Q: The target is a coiled coil domain-containing protein from Acidobacteriota, with this sequence: MFEKRKAYESNLEAQLAMWKADIDVLRAKAGRAEVSAKVQYDKTIDSLERTHAEAGQRLHSLQEAGDETWESLKTGTEKAWTELRDLFHHSRGKH

The starting antibody Fv, numbered sequentially along each chain, is: VH: EVQLLESGGGLVQPGGSLRLSCAASGFPFDKRLMNWVRQAPGKGLEWVSSILFDDGNTYYADSLKGRFTISRDNSKNTLYLQMNSLRAEDTAVYYCARNQMMALDIWGQGTLVTVSS VL: QSVLTQPPSASGTPGQRVTISCTGTSSDIGYDDDVSWYQQLPGTAPKLLIYGNDERASGVPNRFSGSKSGTSASLAISGLRSEDFADYYCGTSEFFDFIWVFGGGTRLEIK

A: All structures and outcomes here are computed predictions rather than measurements, so real binding may differ.

Q: With H: and L: marking the antibody's heavy and light chains, and target residues unprefixed, what does L:E55D do?

A: Computed binding stays about level. In CDR-L2, L:Glu55 only grazes His89, Arg92 and Gly93, while the shorter aspartate hydrogen-bonds to His95. That bond brings no clear benefit, so the starting design remains the parent, the best design so far.

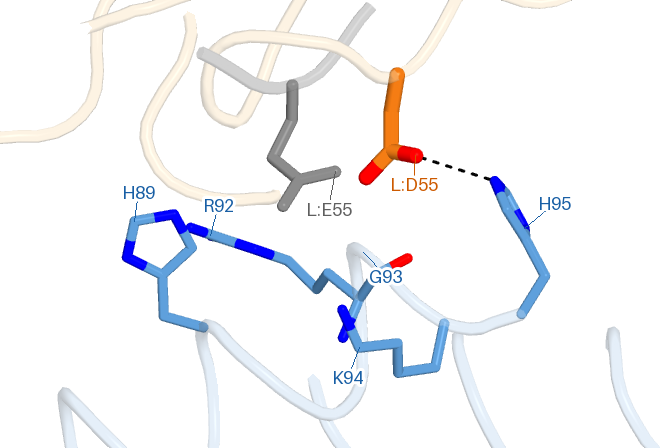
L:E55D is shown with the old side chain in gray, the new one in orange, and target residues including Arg92 and His95 in blue. In every panel, a dashed line is a polar contact in that particular model; the text follows the consensus of the predictions, so the two can differ.

Q: What about its neighbor, with L:D54L?

A: The replacement is predicted to be tolerated, without gain. L:Asp54 hardly reaches Lys94, whereas leucine rests against Gly93 and His95. Elsewhere, hydrogen bonds form to His89 and Lys29, but packing on Arg92 and Trp81 is lost and L:Asp32 nears the like-charged Asp86. These shifts may cancel out, and the parent stays.

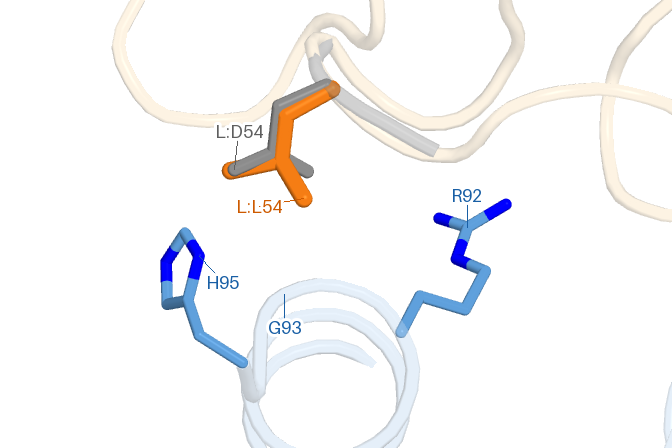
L:D54L is shown near Arg92, Gly93 and His95, with the old binder laid onto the new pose.

Q: How do L:G52E and L:D97Q fare together?

A: They are predicted to impair binding and are dropped. In the parent, L:Gly52 brushes His89 and Arg92, and L:Asp97 in CDR-L3 brushes Asn11. The variant cannot be placed reliably on the target, so contacts offer no explanation. Glutamate might crowd the space around the glycine, but neither replacement is tested alone.

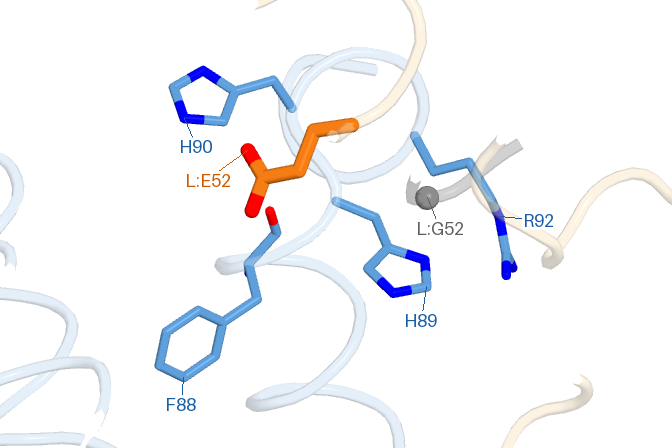
L:G52E appears with Phe88, His89, His90 and Arg92.

Q: What happens with L:F95L in CDR-L3?

A: Predicted affinity rises, and this becomes the parent. L:Phe95 lies against Trp81 and Arg85; leucine keeps Arg85 and meets Trp19 and Thr82 instead. A smaller, branched hydrophobic side chain may fit this helical surface better than a flat ring. Meanwhile, L:Asp34 gains packing on Arg85, and H:Met102 shifts from Met18 to Phe88.

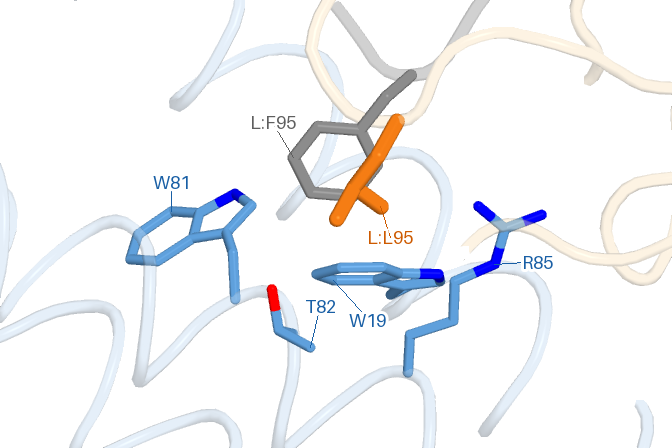
L:F95L is drawn among Trp19, Trp81, Thr82 and Arg85.

Q: And L:E55S?

A: It ranks about the same and is not kept. In this parent, L:Glu55 leans on Arg92 and hydrogen-bonds to the Gly93 backbone. Serine makes no lasting contact, which suggests those interactions contribute little.

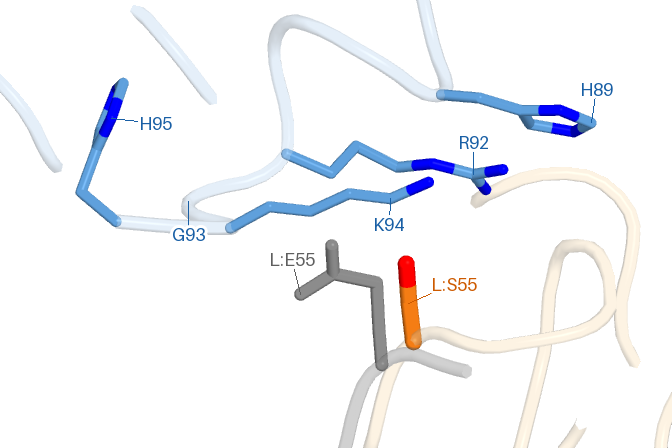
L:E55S is shown with His89, Arg92, Gly93 and nearby target residues.

Q: What does H:M101F do in CDR-H3?

A: It is predicted to improve binding and is carried forward. Both residues hydrogen-bond to Asp22 through their backbone and pack against Asp22, Val25 and Leu26, while some packing elsewhere is lost. The contacts alone therefore do not explain the gain. Possibly the rigid ring covers the hydrophobic Val25 and Leu26 patch better than flexible methionine.

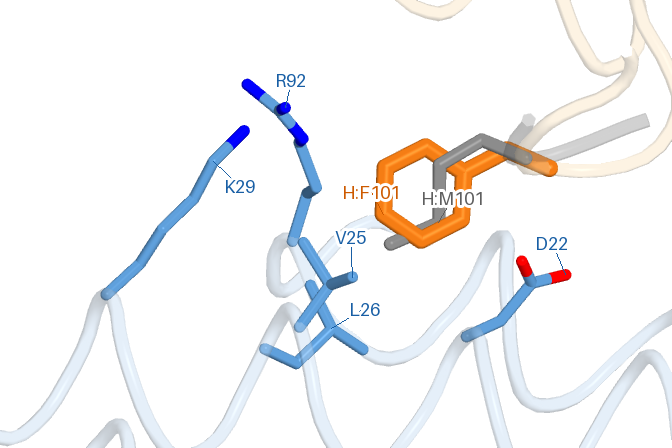
H:M101F appears with target residues including Asp22, Val25 and Leu26.

Q: How about H:L52Q with L:D54T?

A: Computed binding goes down, so the parent stays. H:Leu52 in CDR-H2 only skims Ala14, while glutamine packs there and hydrogen-bonds to its backbone. Neither L:Asp54 nor L:Thr54 holds a contact. L:Phe98 trades Asn11 for Met18, and L:Glu55 loses its packing on Arg92. Burying a polar amide may cost more than the new bond returns, though this step does not isolate that effect.

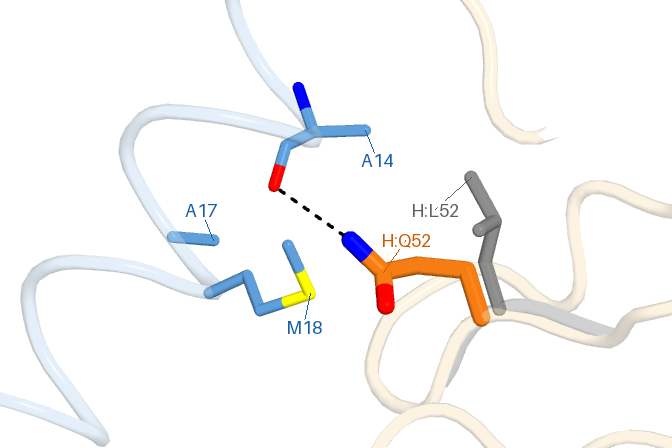
H:L52Q is drawn beside Ala14, Ala17 and Met18.

Q: What comes of H:D55N?

A: Predicted affinity is essentially unchanged, and so is the parent. Neither side chain at this CDR-H2 position engages the target steadily here, which may be why removing the charge matters little. L:Tyr51 loses a hydrogen bond to Arg92 at no evident cost.

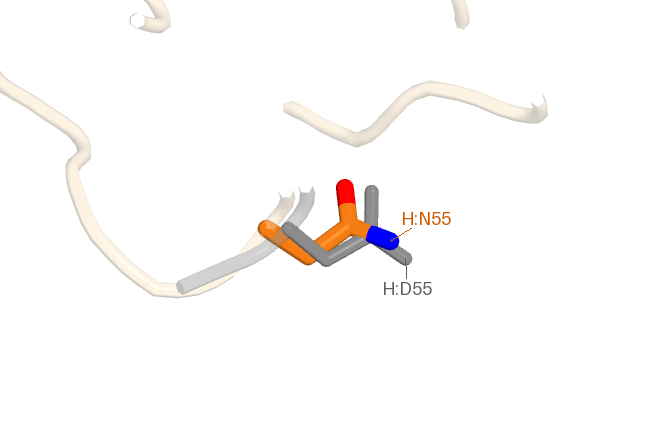
H:D55N is shown with no target residue close enough to draw.

Q: What if H:F101Y is combined with L:E55L?

A: The pair is predicted to be severely damaging and is discarded. In the parent, H:Phe101 covers Asp22, Val25 and Leu26, and L:Glu55 rests on Arg92. The variant has no trustworthy modelled arrangement to compare. Since the light-chain position tolerates aspartate and serine, an added hydroxyl near the hydrophobic patch is a plausible cause, but the leucine cannot be excluded.

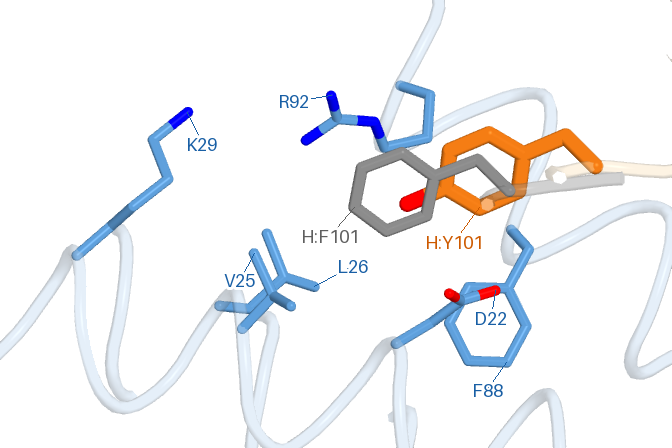
H:F101Y is shown with target residues including Asp22, Val25, Leu26 and Phe88.

Q: And H:L52M with L:E55D?

A: This design ranks higher and becomes the parent. Where H:Leu52 scarcely meets Ala14, methionine packs against Ala14 and Met18, a nonpolar surface that plausibly suits its long, flexible chain. L:Asp55 forms a salt bridge with Arg92 in place of glutamate's packing. H:Asn57 also gains a hydrogen bond to Ser10, and L:Phe98 reaches Met18. This step alone cannot divide the credit.

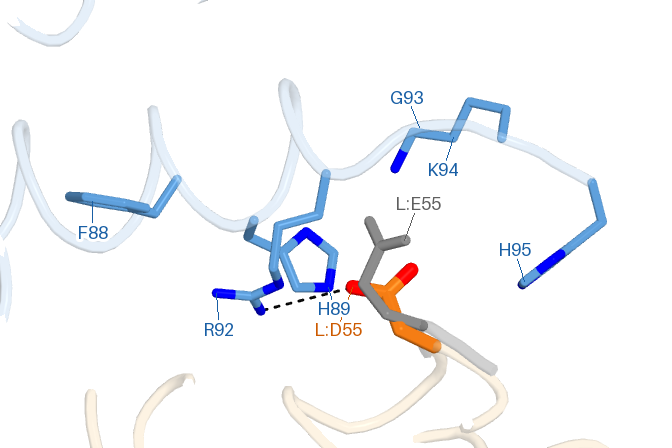
L:E55D appears with target residues including His89, Arg92 and Lys94.

Q: What does L:S93R do in CDR-L3?

A: Computed binding goes up, and the replacement is kept. L:Ser93 has no stable partner on the target, whereas arginine hydrogen-bonds to Gln15. Its length probably lets it span a gap that serine cannot.

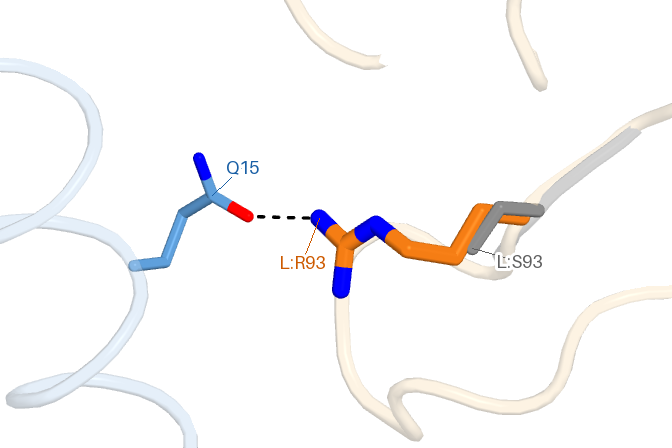
L:S93R is drawn with Gln15.

Q: What about threonine there, L:R93T?

A: Predicted affinity falls, so L:Arg93 stays. Threonine loses the Gln15 bond and makes no steady contact of its own. Packing of H:Met102 on Arg85 and L:Phe96 on Tyr8 also disappears. Both short hydroxyl side chains rank below arginine, supporting the idea that reach matters.

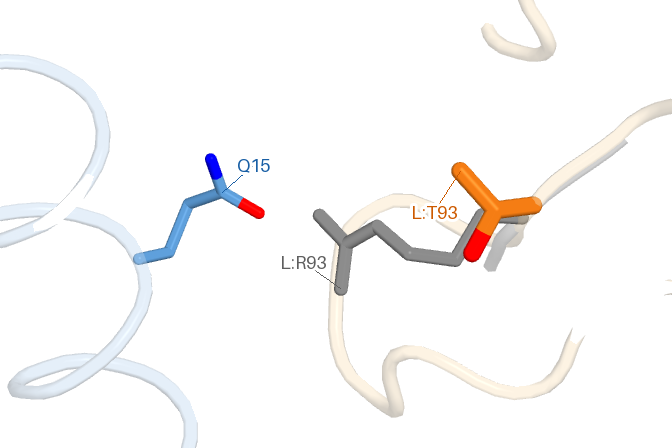
L:R93T is shown beside Gln15.

Q: What happens on restoring glutamate with L:D55E?

A: The ranking hardly moves, and the parent keeps aspartate. L:Asp55 forms salt bridges with Arg92 and Lys94, while glutamate only grazes them and His89. Those bridges thus seem dispensable, which points to H:L52M as the likelier source of the earlier paired gain.

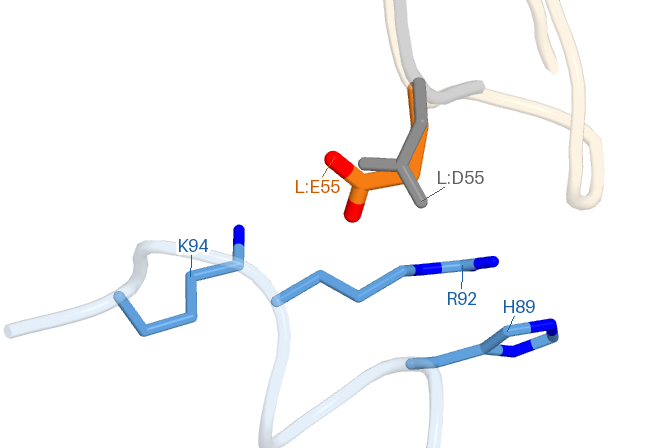
L:D55E appears with His89, Arg92 and Lys94.

Q: How do H:L33I, L:Y51S and L:D97E do together?

A: They rank lower and are set aside. H:Ile33 in CDR-H1 contacts Met18 as leucine does, and L:Glu97, like aspartate, just brushes Asn11. The framework residue L:Tyr51 lies against Arg92, a contact serine loses. The hydrogen bond from H:Tyr59 to Asn11 also goes, as do contacts with Arg85 and Lys94. These losses may add up, but no single replacement can be blamed.

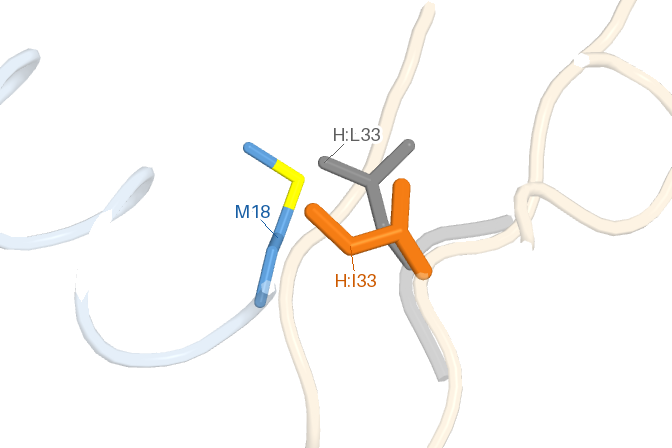
H:L33I is drawn with Met18.

Q: What is the result of H:R32I, H:Y59F and L:D55S?

A: Computed binding goes down sharply, and the parent stands. Isoleucine loses the salt bridge from H:Arg32 in CDR-H1 to Asp22. Phenylalanine, lacking the hydroxyl of H:Tyr59, loses the hydrogen bond to Asn11. Serine gives up the bridges from L:Asp55 to Arg92 and Lys94. Because serine is tolerated there in an earlier step, the heavy-chain losses are the likelier cause.

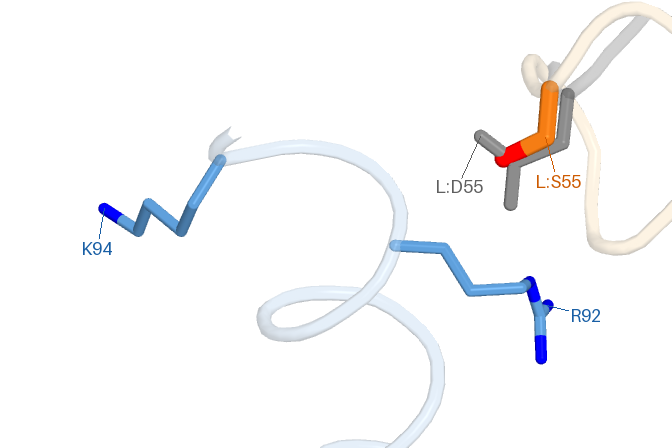
L:D55S is shown near Arg92 and Lys94.

Q: And H:D54N with H:D55N?

A: The pair is predicted to be tolerated, with no advantage, and is not adopted. H:Asn54 packs against Ala17, which aspartate only skims, and H:Asn55 hydrogen-bonds to Ser10 where aspartate has no steady partner. H:Tyr59 also settles against Asn11. Extra contacts evidently need not raise the ranking.

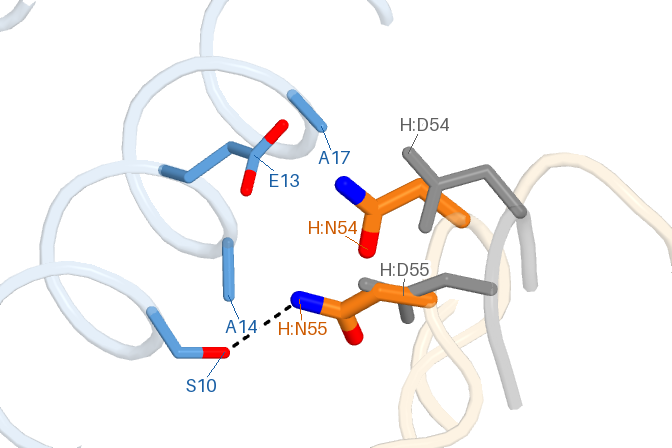
H:D54N and H:D55N appear with Ser10, Glu13, Ala14 and Ala17.

Q: What about H:R32K, H:N57S and L:D34S?

A: Together they are predicted to impair binding, and none is kept. Lysine retains the charge of H:Arg32 but loses the Asp22 salt bridge, merely brushing Ala21 and Val25. H:Ser57 lacks asparagine's bond to Ser10. In CDR-L1, L:Ser34 still hydrogen-bonds to His89 but gives up aspartate's packing and salt bridge with Arg85. Side-chain geometry may matter alongside charge, though the effects cannot be separated.

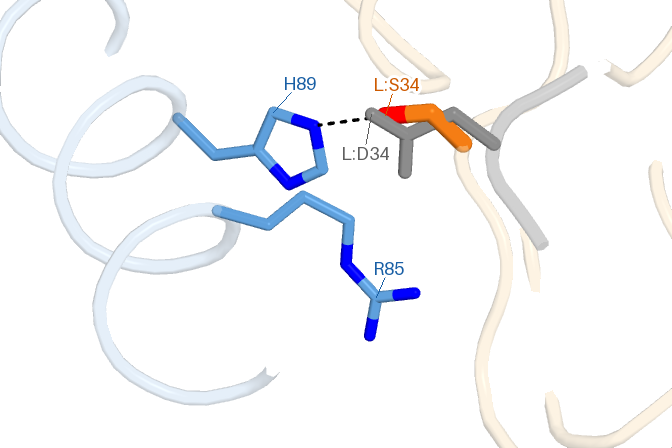
L:D34S is drawn beside Arg85 and His89.

Q: What do H:L33A, H:D55N and L:F98M do?

A: The combination is predicted to be advantageous and becomes the parent. H:Ala33 keeps leucine's contact with Met18, and H:Asn55, unlike aspartate, hydrogen-bonds to the side chain and backbone of Ser10. In CDR-L3, L:Phe98 touches Asn11, Ala14, Gln15 and Met18, while methionine retains only Asn11. H:Phe53 gains packing on Ala21 and H:Tyr59 on Asn11, although L:Asp54 loses its bridge to Lys94.

Smaller side chains may let CDR-H2 settle closer to the helix. H:D55N makes no difference in earlier steps, and the gain can be assigned only to the combination.

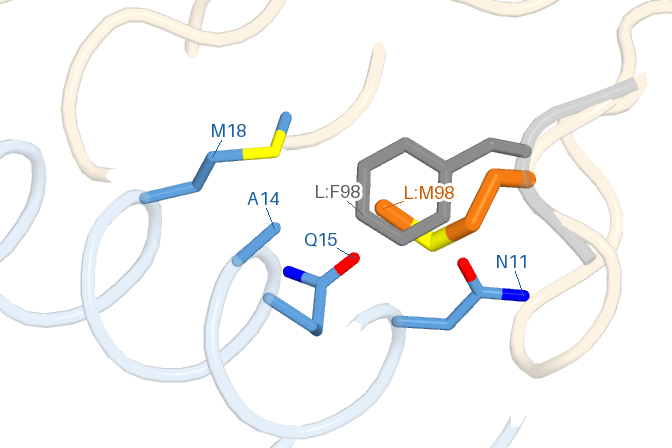
L:F98M is shown with Asn11, Ala14, Gln15 and Met18.

Q: Which design ranks highest overall?

A: That last one, which ranks far above the start and has a confidently predicted interface. It carries H:L33A, H:L52M, H:D55N, H:M101F, L:E55D, L:S93R, L:F95L and L:F98M.

Its sequence is: VH: EVQLLESGGGLVQPGGSLRLSCAASGFPFDKRAMNWVRQAPGKGLEWVSSIMFDNGNTYYADSLKGRFTISRDNSKNTLYLQMNSLRAEDTAVYYCARNQFMALDIWGQGTLVTVSS VL: QSVLTQPPSASGTPGQRVTISCTGTSSDIGYDDDVSWYQQLPGTAPKLLIYGNDDRASGVPNRFSGSKSGTSASLAISGLRSEDFADYYCGTRELFDMIWVFGGGTRLEIK

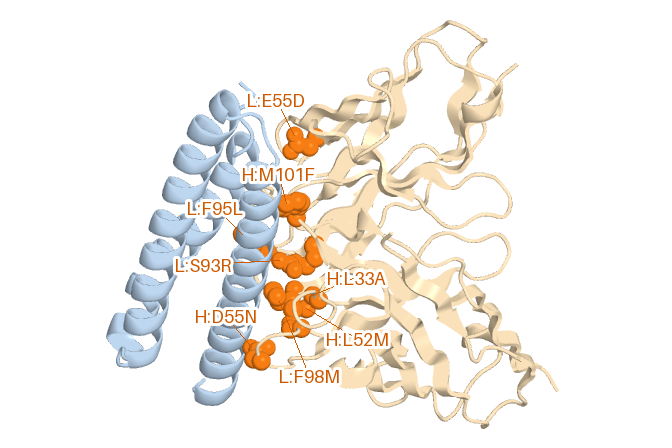
The final complex is shown with the target in pale blue, the binder in pale orange, and side chains that differ from the start as orange spheres.

Q: What does this target want from a binder?

A: The predictions favor hydrophobic side chains fitted to its helices, with polar groups that reach their partners. The clearest evidence supports an aromatic ring at H:Phe101 against Val25 and Leu26, a branched aliphatic at L:Leu95 by Trp19, Trp81 and Thr82, and a long hydrogen-bond donor at L:Arg93 for Gln15. Flexible H:Met52 on Ala14 and Met18 has indirect support, while H:Ala33, H:Asn55 and L:Met98 are favored as a set. The unvaried H:Phe53 and L:Phe96 add aromatic packing around Ala17 and Tyr8, respectively.

Combined replacements suggest preserving H:Arg32 for Asp22, H:Tyr59 for Asn11, H:Asn57 for Ser10, and L:Asp34 for Arg85 and His89. The predictions disfavor shortening L:Arg93 and, less certainly, adding polarity at H:Met52 or H:Phe101, or bulk at L:Gly52. They give little reward for adding CDR-L2 contacts to the target's end, from Arg92 to His95.